The target is an aspartate/glutamate leucyltransferase from Gammaproteobacteria.

Target sequence: MANPCAEGRALSHLESIQFFQSPAHACSYLEGRQATTVFADPERQISTEEYSTLSGLGFRRSGPYVYKPYCQTCQACVPTRVPVRDFFEGRRHRRIRRLNADLSMQITPPRDNETLWLLYQRYIRARHADGDMYPPSREQFSDFLVVGRPEARFIEFSLDERLIAVAVVDWLSDSLSAIYTFFDPSESKRSLGTFAILELISRAKHLGLSFVYLGYWIEQSPKMNYKGDFLPQERLGPSGWQRYPIPPLR

Starting nanobody, numbered sequentially along the chain: DVQLVESGGGLVNPGGSLRLSCAASGRISSIRAMGWFRQAPGKEREFVVAIKSSGRTDDAVSLEGRFTISRDNAKNTVYLQINSLRPEDTAVYYCASEKLLPPGLLLLPRGYDYWGQGTLVTVSS

Modelled complex:
Amino acid sequence: MANPCAEGRALSHLESIQFFQSPAHACSYLEGRQATTVFADPERQISTEEYSTLSGLGFRRSGPYVYKPYCQTCQACVPTRVPVRDFFEGRRHRRIRRLNADLSMQITPPRDNETLWLLYQRYIRARHADGDMYPPSREQFSDFLVVGRPEARFIEFSLDERLIAVAVVDWLSDSLSAIYTFFDPSESKRSLGTFAILELISRAKHLGLSFVYLGYWIEQSPKMNYKGDFLPQERLGPSGWQRYPIPPLR
Amino acid sequence: DVQLVESGGGLVNPGGSLRLSCAASGRISSIRAMGWFRQAPGKEREFVVAIKSSGRTDDAVSLEGRFTISRDNAKNTVYLQINSLRPEDTAVYYCASEKLLPPGLLLLPRGYDYWGQGTLVTVSS
Repeated sequence: MANPCAEGRALSHLESIQFFQSPAHACSYLEGRQATTVFADPERQISTEEYSTLSGLGFRRSGPYVYKPYCQTCQACVPTRVPVRDFFEGRRHRRIRRLNADLSMQITPPRDNETLWLLYQRYIRARHADGDMYPPSREQFSDFLVVGRPEARFIEFSLDERLIAVAVVDWLSDSLSAIYTFFDPSESKRSLGTFAILELISRAKHLGLSFVYLGYWIEQSPKMNYKGDFLPQERLGPSGWQRYPIPPLR
Repeated sequence: DVQLVESGGGLVNPGGSLRLSCAASGRISSIRAMGWFRQAPGKEREFVVAIKSSGRTDDAVSLEGRFTISRDNAKNTVYLQINSLRPEDTAVYYCASEKLLPPGLLLLPRGYDYWGQGTLVTVSS
């Protein structure tokens, strides 16, 4: 089994993890392309430290599964992270913060209750009826977002006493990782998806962490290209993490 | 938990067709995908085709579109239509279900939580 992260050397603390590669399959993001995916062994318990290291190597999670794209001819799925100390808020970001200054925030362990389920259901039906998460079920909500990894927390945003958004976030060794955000679709003027990322960046900075992982940026994908709007950011390429925009020569 | 029961296997002539069924019961609302795998004598279990709860399907590229999955939600049953049968299609065919779909895991036996007992398809030579 190839170890796509190590090429056989720099990952000695990960050497007991077996990795598996999927057969070629249709790409979920870009029509007409073939994809291959690498998975960490689902039967192997992966520590927070191991998961943090894998995240820095471009791995993400879906529920309990830790994976990365490993496509032979396509490099469109670009892992991204924000170096929080260098992050710069533009005019649009400041406006979004003002629009949401009336929200309260609570951090909780992942949980499954009627209020959270109904918000998730409304979100999927309104925003993702054309995707593989449709139709939503409460069991799927639980398996996808509640029963995942011990690092996960919900950041719940409420207007007065009404829950309107949830960010599912993993607390890693030196970073926060944005796993999934769902929100009340009737509150579209608030730009709650962008707001949640801004709050993660602020929180990571307050905690003295270095990064917020945003998952994969895909320039050609309307659903995934917005992740490029948080600047400066780092993008993982063949030579490692690179800063964007590219800094001027000194 | 989910129980899966396959039926419809048997002996067929080359070039013929066969339809396999897989009935699901139990916690069926937890199912996000159902798939068909096959295992020929002396070989590893290989992916054939799957259908997601969304209705979208994925099939093994090497099988050249001869295998089609469909679903009857009223009966909680998926079907595998096998056309233009060849002797190399002789195998035990397994139905499986899973609760969660990271990209690509659908194509691996490790990605499935529950399995049926299998049904034998024999294509005469």

Every structure and binding outcome here is a computed prediction, not a measurement.

## Mutant 1

Q: What happens when the nanobody's Ser29 changes to Tyr, Arg32 to Leu and Leu105 to Ile?

A: Predicted affinity is far lower, and the starting design remains the parent. In that parent, CDR1's Ser29 hydrogen-bonds to target Ser137 and Glu139, Arg32 bonds to the backbone of Met133 and Pro135, and CDR3's Leu105 rests against Phe39 and Tyr65. Leucine cannot replace arginine's side-chain hydrogen bonds, but the mutant has no reliable pose, and no single mutation can be blamed.

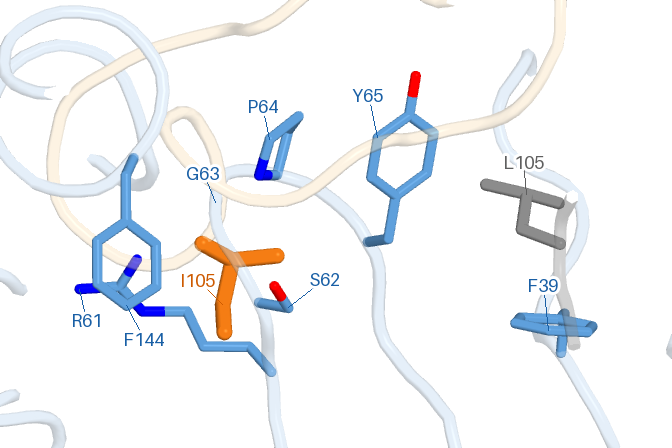
Leu105 to Ile, laid onto the parent's pose near target Phe39 and Tyr65, with the old side chain gray, the new one orange and target residues blue. The close-ups each come from a single predicted structure, whose polar contacts are dashed; the text goes by what most predictions agree on, which may be fewer bonds.

## Mutant 2

Q: How does Pro102 to Ile in CDR3 fare?

A: It scores above the parent and replaces it. Proline touches target Phe39 and Tyr65; isoleucine keeps both and also reaches Ser62 and Tyr67. The branched hydrophobic side chain probably covers this aromatic strand surface more fully.

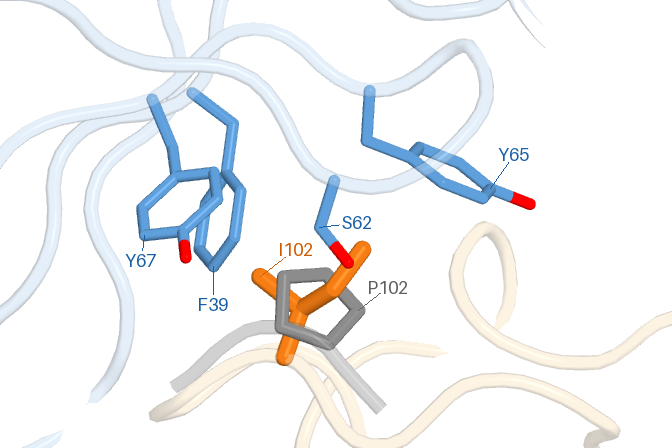
Pro102 to Ile, with target Phe39, Ser62, Tyr65 and Tyr67.

## Mutant 3

Q: What does Arg110 to Ile in CDR3 do?

A: Predicted affinity is essentially unchanged, so Arg110 stays. Both residues lie against target Phe20, and isoleucine adds Pro42. Arginine's charge appears dispensable here.

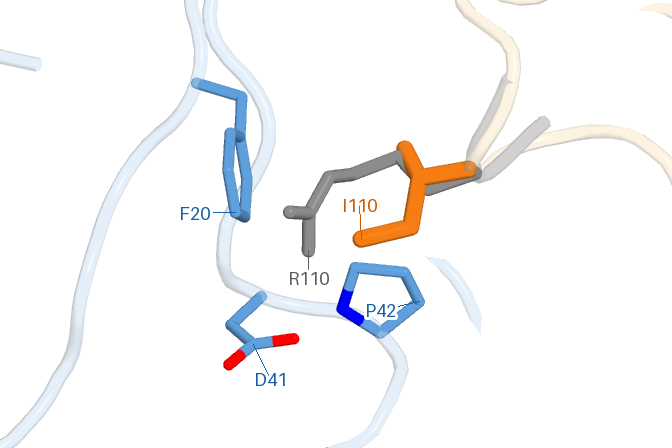
Arg110 to Ile, with target Phe20, Asp41 and Pro42.

## Mutant 4

Q: What follows from Ser29 to Arg, Ser53 to Trp and Leu105 to Phe together?

A: The modelled interaction gets stronger, and all three are carried forward. Arg29 keeps serine's backbone hydrogen bond to target Ser137 and adds a salt bridge with Glu139. In CDR2, Ser53 only grazes Asp132 and Tyr134, whereas Trp53 lies against Pro135. Phe105 meets Phe39 and Tyr65, as leucine does. This mutant alone cannot apportion the credit.

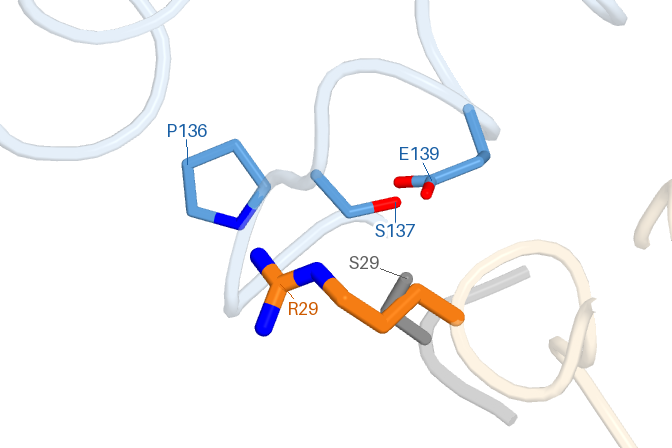
Ser29 to Arg, with target Pro136, Ser137 and Glu139.

## Mutant 5

Q: What is the effect of Leu108 to Lys in CDR3?

A: The mutant is far inferior by the score and is dropped. Leu108 nestles against target Ser22, Pro23 and Phe39, while lysine leaves no trustworthy pose. Burying a charge against this largely nonpolar patch is probably costly.

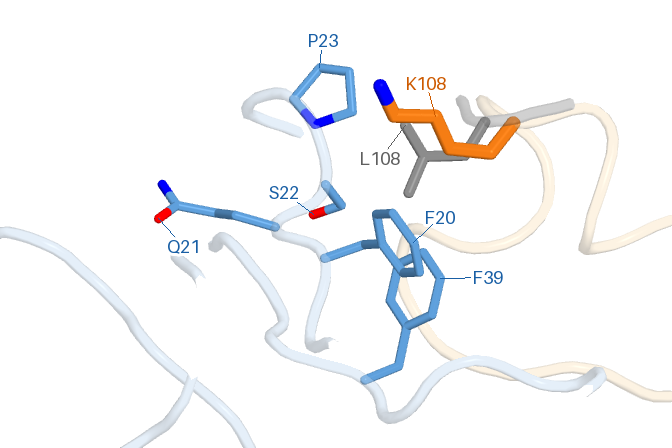
Leu108 to Lys, with target Phe20, Ser22, Pro23 and Phe39.

## Mutant 6

Q: How does Glu98 to Met in CDR3 compare with the parent?

A: Predicted affinity is higher, making this the new parent. Neither residue makes steady contact with the target, so the effect seems indirect, perhaps through loop shape or the removal of a negative charge. Nanobody Gly104 gains a backbone hydrogen bond to target His25, and Arg110 reaches Phe39. Meanwhile, Lys99 loses a salt bridge with target Asp143, and Ile102 leaves Phe39.

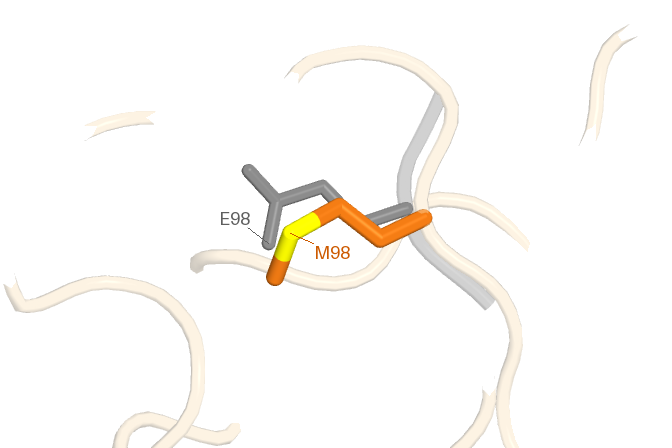
Glu98 to Met, with no target residue close enough to be drawn.

## Mutant 7

Q: What comes of combining Arg56 to Ile, Leu101 to Thr and Gly104 to Ala?

A: This mutant scores far below the parent, which stays. CDR2's Arg56 only brushes target Asp130 and Asp132, and isoleucine makes no lasting contact. Thr101 touches Asp132, as leucine does. Ala104 presses against His25 and Thr37 without glycine's hydrogen bond, and neighboring Pro103 loses its hold on target Thr37 and Tyr67. That suggests trouble at position 104, though the mutations are not separated.

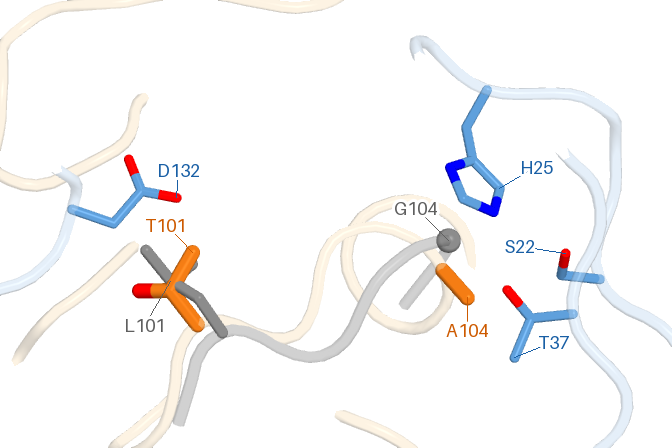
Gly104 to Ala and Leu101 to Thr, with target His25, Thr37 and Asp132.

## Mutant 8

Q: What about Leu100 to Asn in CDR3?

A: The modelled interaction gets weaker, so leucine is retained. It spans target Tyr65 and the helix residues Asp143 and Phe144, whereas asparagine touches only Tyr65. A polar amide is probably a poorer fit between two aromatic rings.

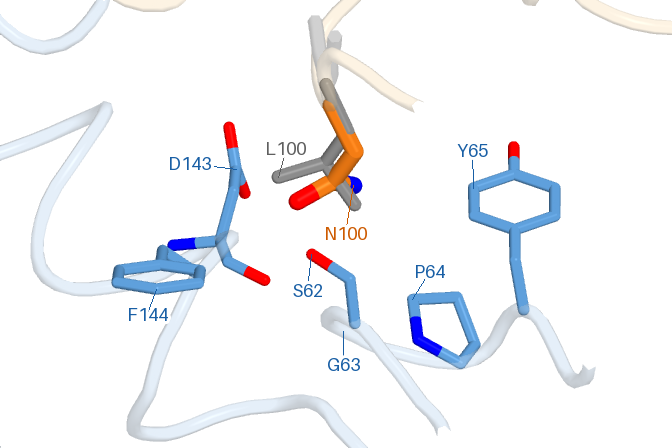
Leu100 to Asn, with target Tyr65, Asp143 and Phe144.

## Mutant 9

Q: What happens with Gly104 to Ser alone?

A: Predicted affinity is much lower, and the parent stands. Serine touches target Thr37, but the backbone bond to His25 disappears. Over in CDR1, Arg27 loses its salt bridge with target Asp143, and Arg29 its bond to Ser137. New contacts elsewhere do not compensate. Even a small side chain may crowd this spot or disfavor a backbone shape that glycine allows.

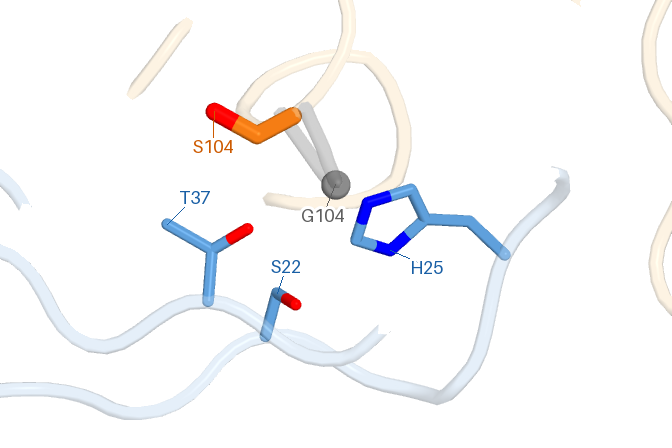
Gly104 to Ser, with target Ser22, His25 and Thr37.

## Mutant 10

Q: How do Ser30 to Arg, Gly104 to Asp and Arg110 to Leu fare together?

A: By the score they are far inferior to the parent, and none is kept. The pose shifts. CDR1's Ser30 skims target Glu139 and Asp143, and arginine finds no steady partner. Asp104 lacks the His25 bond and only grazes its surroundings. Leu110 keeps target Phe20 but trades Phe39 for Pono42. Losing glycine is a plausible cause, though it is not isolated here.

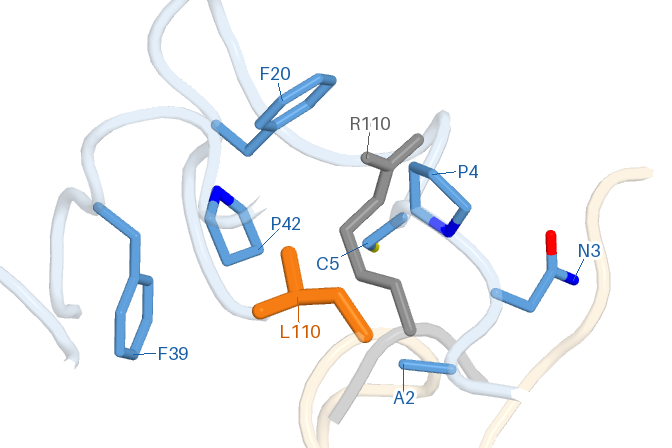
Arg110 to Leu, with target Phe20, Phe39 and Pro42.

## Mutant 11

Q: What does Gly104 to Pro do?

A: The modelled interaction becomes much weaker, so glycine stays. Proline contacts target Thr37 and Tyr67, but the His25 bond is lost, and nanobody Arg27 and Arg29 again give up contacts. With its rigid ring and missing backbone NH, proline probably cannot reproduce glycine's fit.

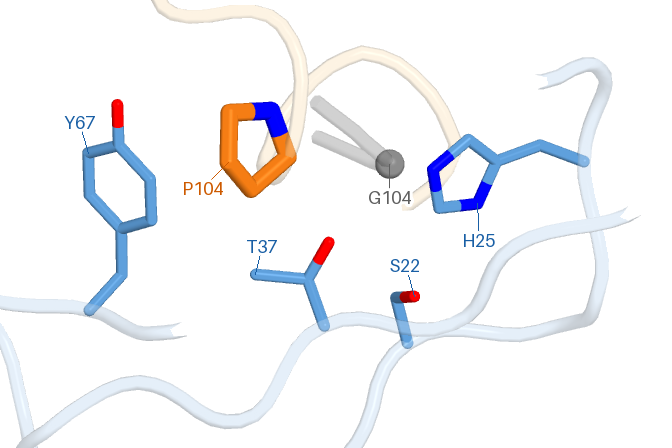
Gly104 to Pro, with target His25, Thr37 and Tyr67.

## Mutant 12

Q: What if Arg29 goes back to Ser?

A: The mutant scores below the parent, and arginine is kept. Serine preserves the backbone bond to target Ser137 and still touches Glu139, but cannot form the salt bridge. Nanobody Asp113 also loses a hydrogen bond to target Tyr65. The charge pair likely accounts for some of Mutant 4's gain.

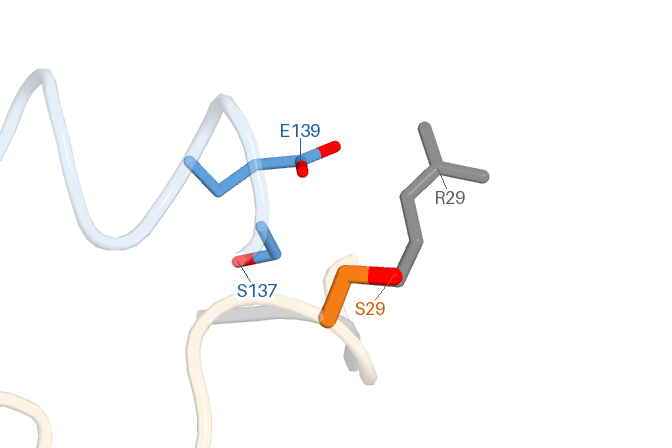
Arg29 to Ser, with target Ser137 and Glu139.

## Mutant 13

Q: What if Phe105 goes back to Leu?

A: The two are level by the score, so the parent keeps Phe105. Either residue covers target Phe39 and Tyr65, suggesting that an aromatic ring is optional. Nanobody Asp113 again loses its bond to Tyr65, which favors the salt bridge as the explanation for Mutant 12.

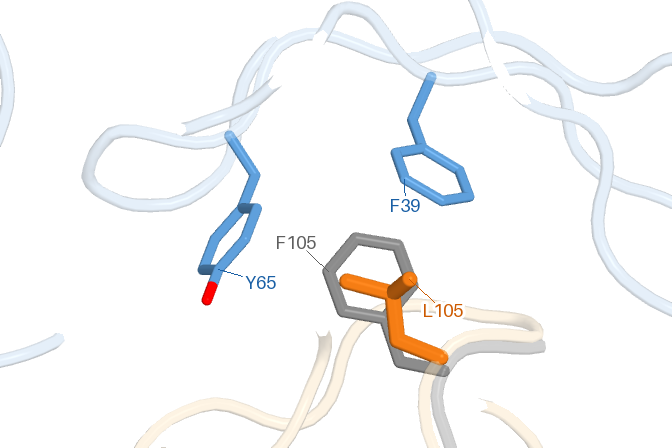
Phe105 to Leu, with target Phe39 and Tyr65.

## Mutant 14

Q: What is the result of Ser54 to Lys in CDR2?

A: Predicted affinity stays about the same, and serine remains. It hydrogen-bonds to target Asp132, whereas lysine merely brushes Asp130, Gly131 and Asp132, forming no salt bridge. A new backbone bond between nanobody Gly55 and target Gly131 may offset the loss.

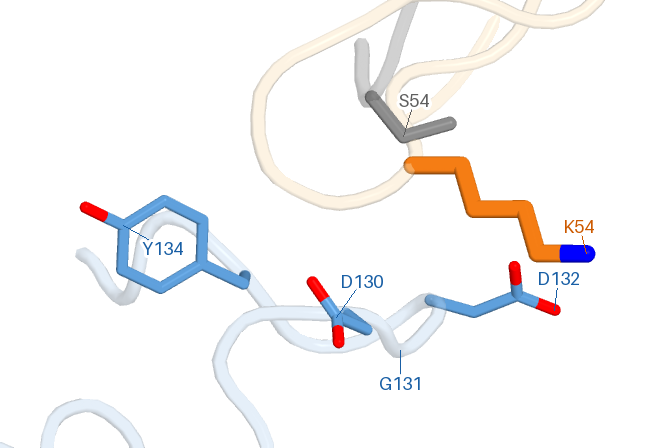
Ser54 to Lys, with target Asp130, Gly131 and Asp132.

## The final design

Mutant 6 is the best overall, with a confidently modelled interface and far higher predicted affinity than the start. It carries Ser29 to Arg, Ser53 to Trp, Glu98 to Met, Pro102 to Ile and Leu105 to Phe.

Final sequence: DVQLVESGGGLVNPGGSLRLSCAASGRIRSIRAMGWFRQAPGKEREFVVAIKWSGRTDDAVSLEGRFTISRDNAKNTVYLQINSLRPEDTAVYYCASMKLLIPGFLLLPRGYDYWGQGTLVTVSS

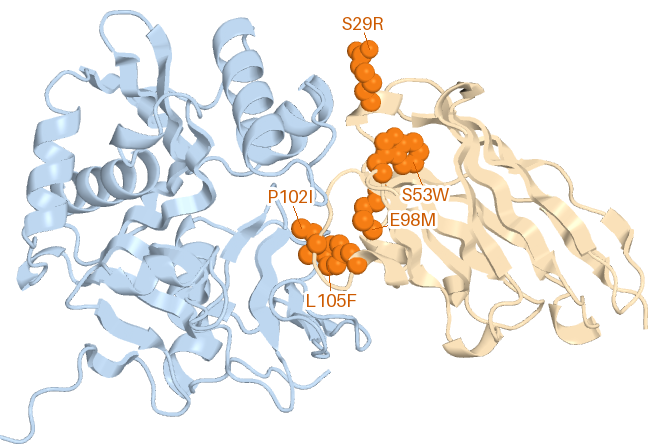
The final complex, with the target pale blue, the nanobody pale orange and side chains that differ from the start as orange spheres.

## What this target wants

The predictions favor a hydrophobic CDR3 over the target's Pro23, Phe39, Tyr65, Tyr67 and Phe144: leucine at nanobody positions 100 and 108, isoleucine at 102, and phenylalanine or leucine at 105. They also favor glycine at 104, bonded to target His25, and methionine over glutamate at 98, apparently for indirect reasons.

The target's acidic residues take charged and polar partners. Nanobody Arg29 pairs with Glu139, Arg27 with Asp143, and Lys52 and Ser54 with Asp132, while Arg32 bonds to the Pro135 backbone. Of these, only Arg29 shows a predicted benefit when tested alone. Position 54 tolerates lysine, and 110 isoleucine.

The changes to avoid, by these predictions, are a charge at 108, a polar substitute at 100 and replacement of Gly104.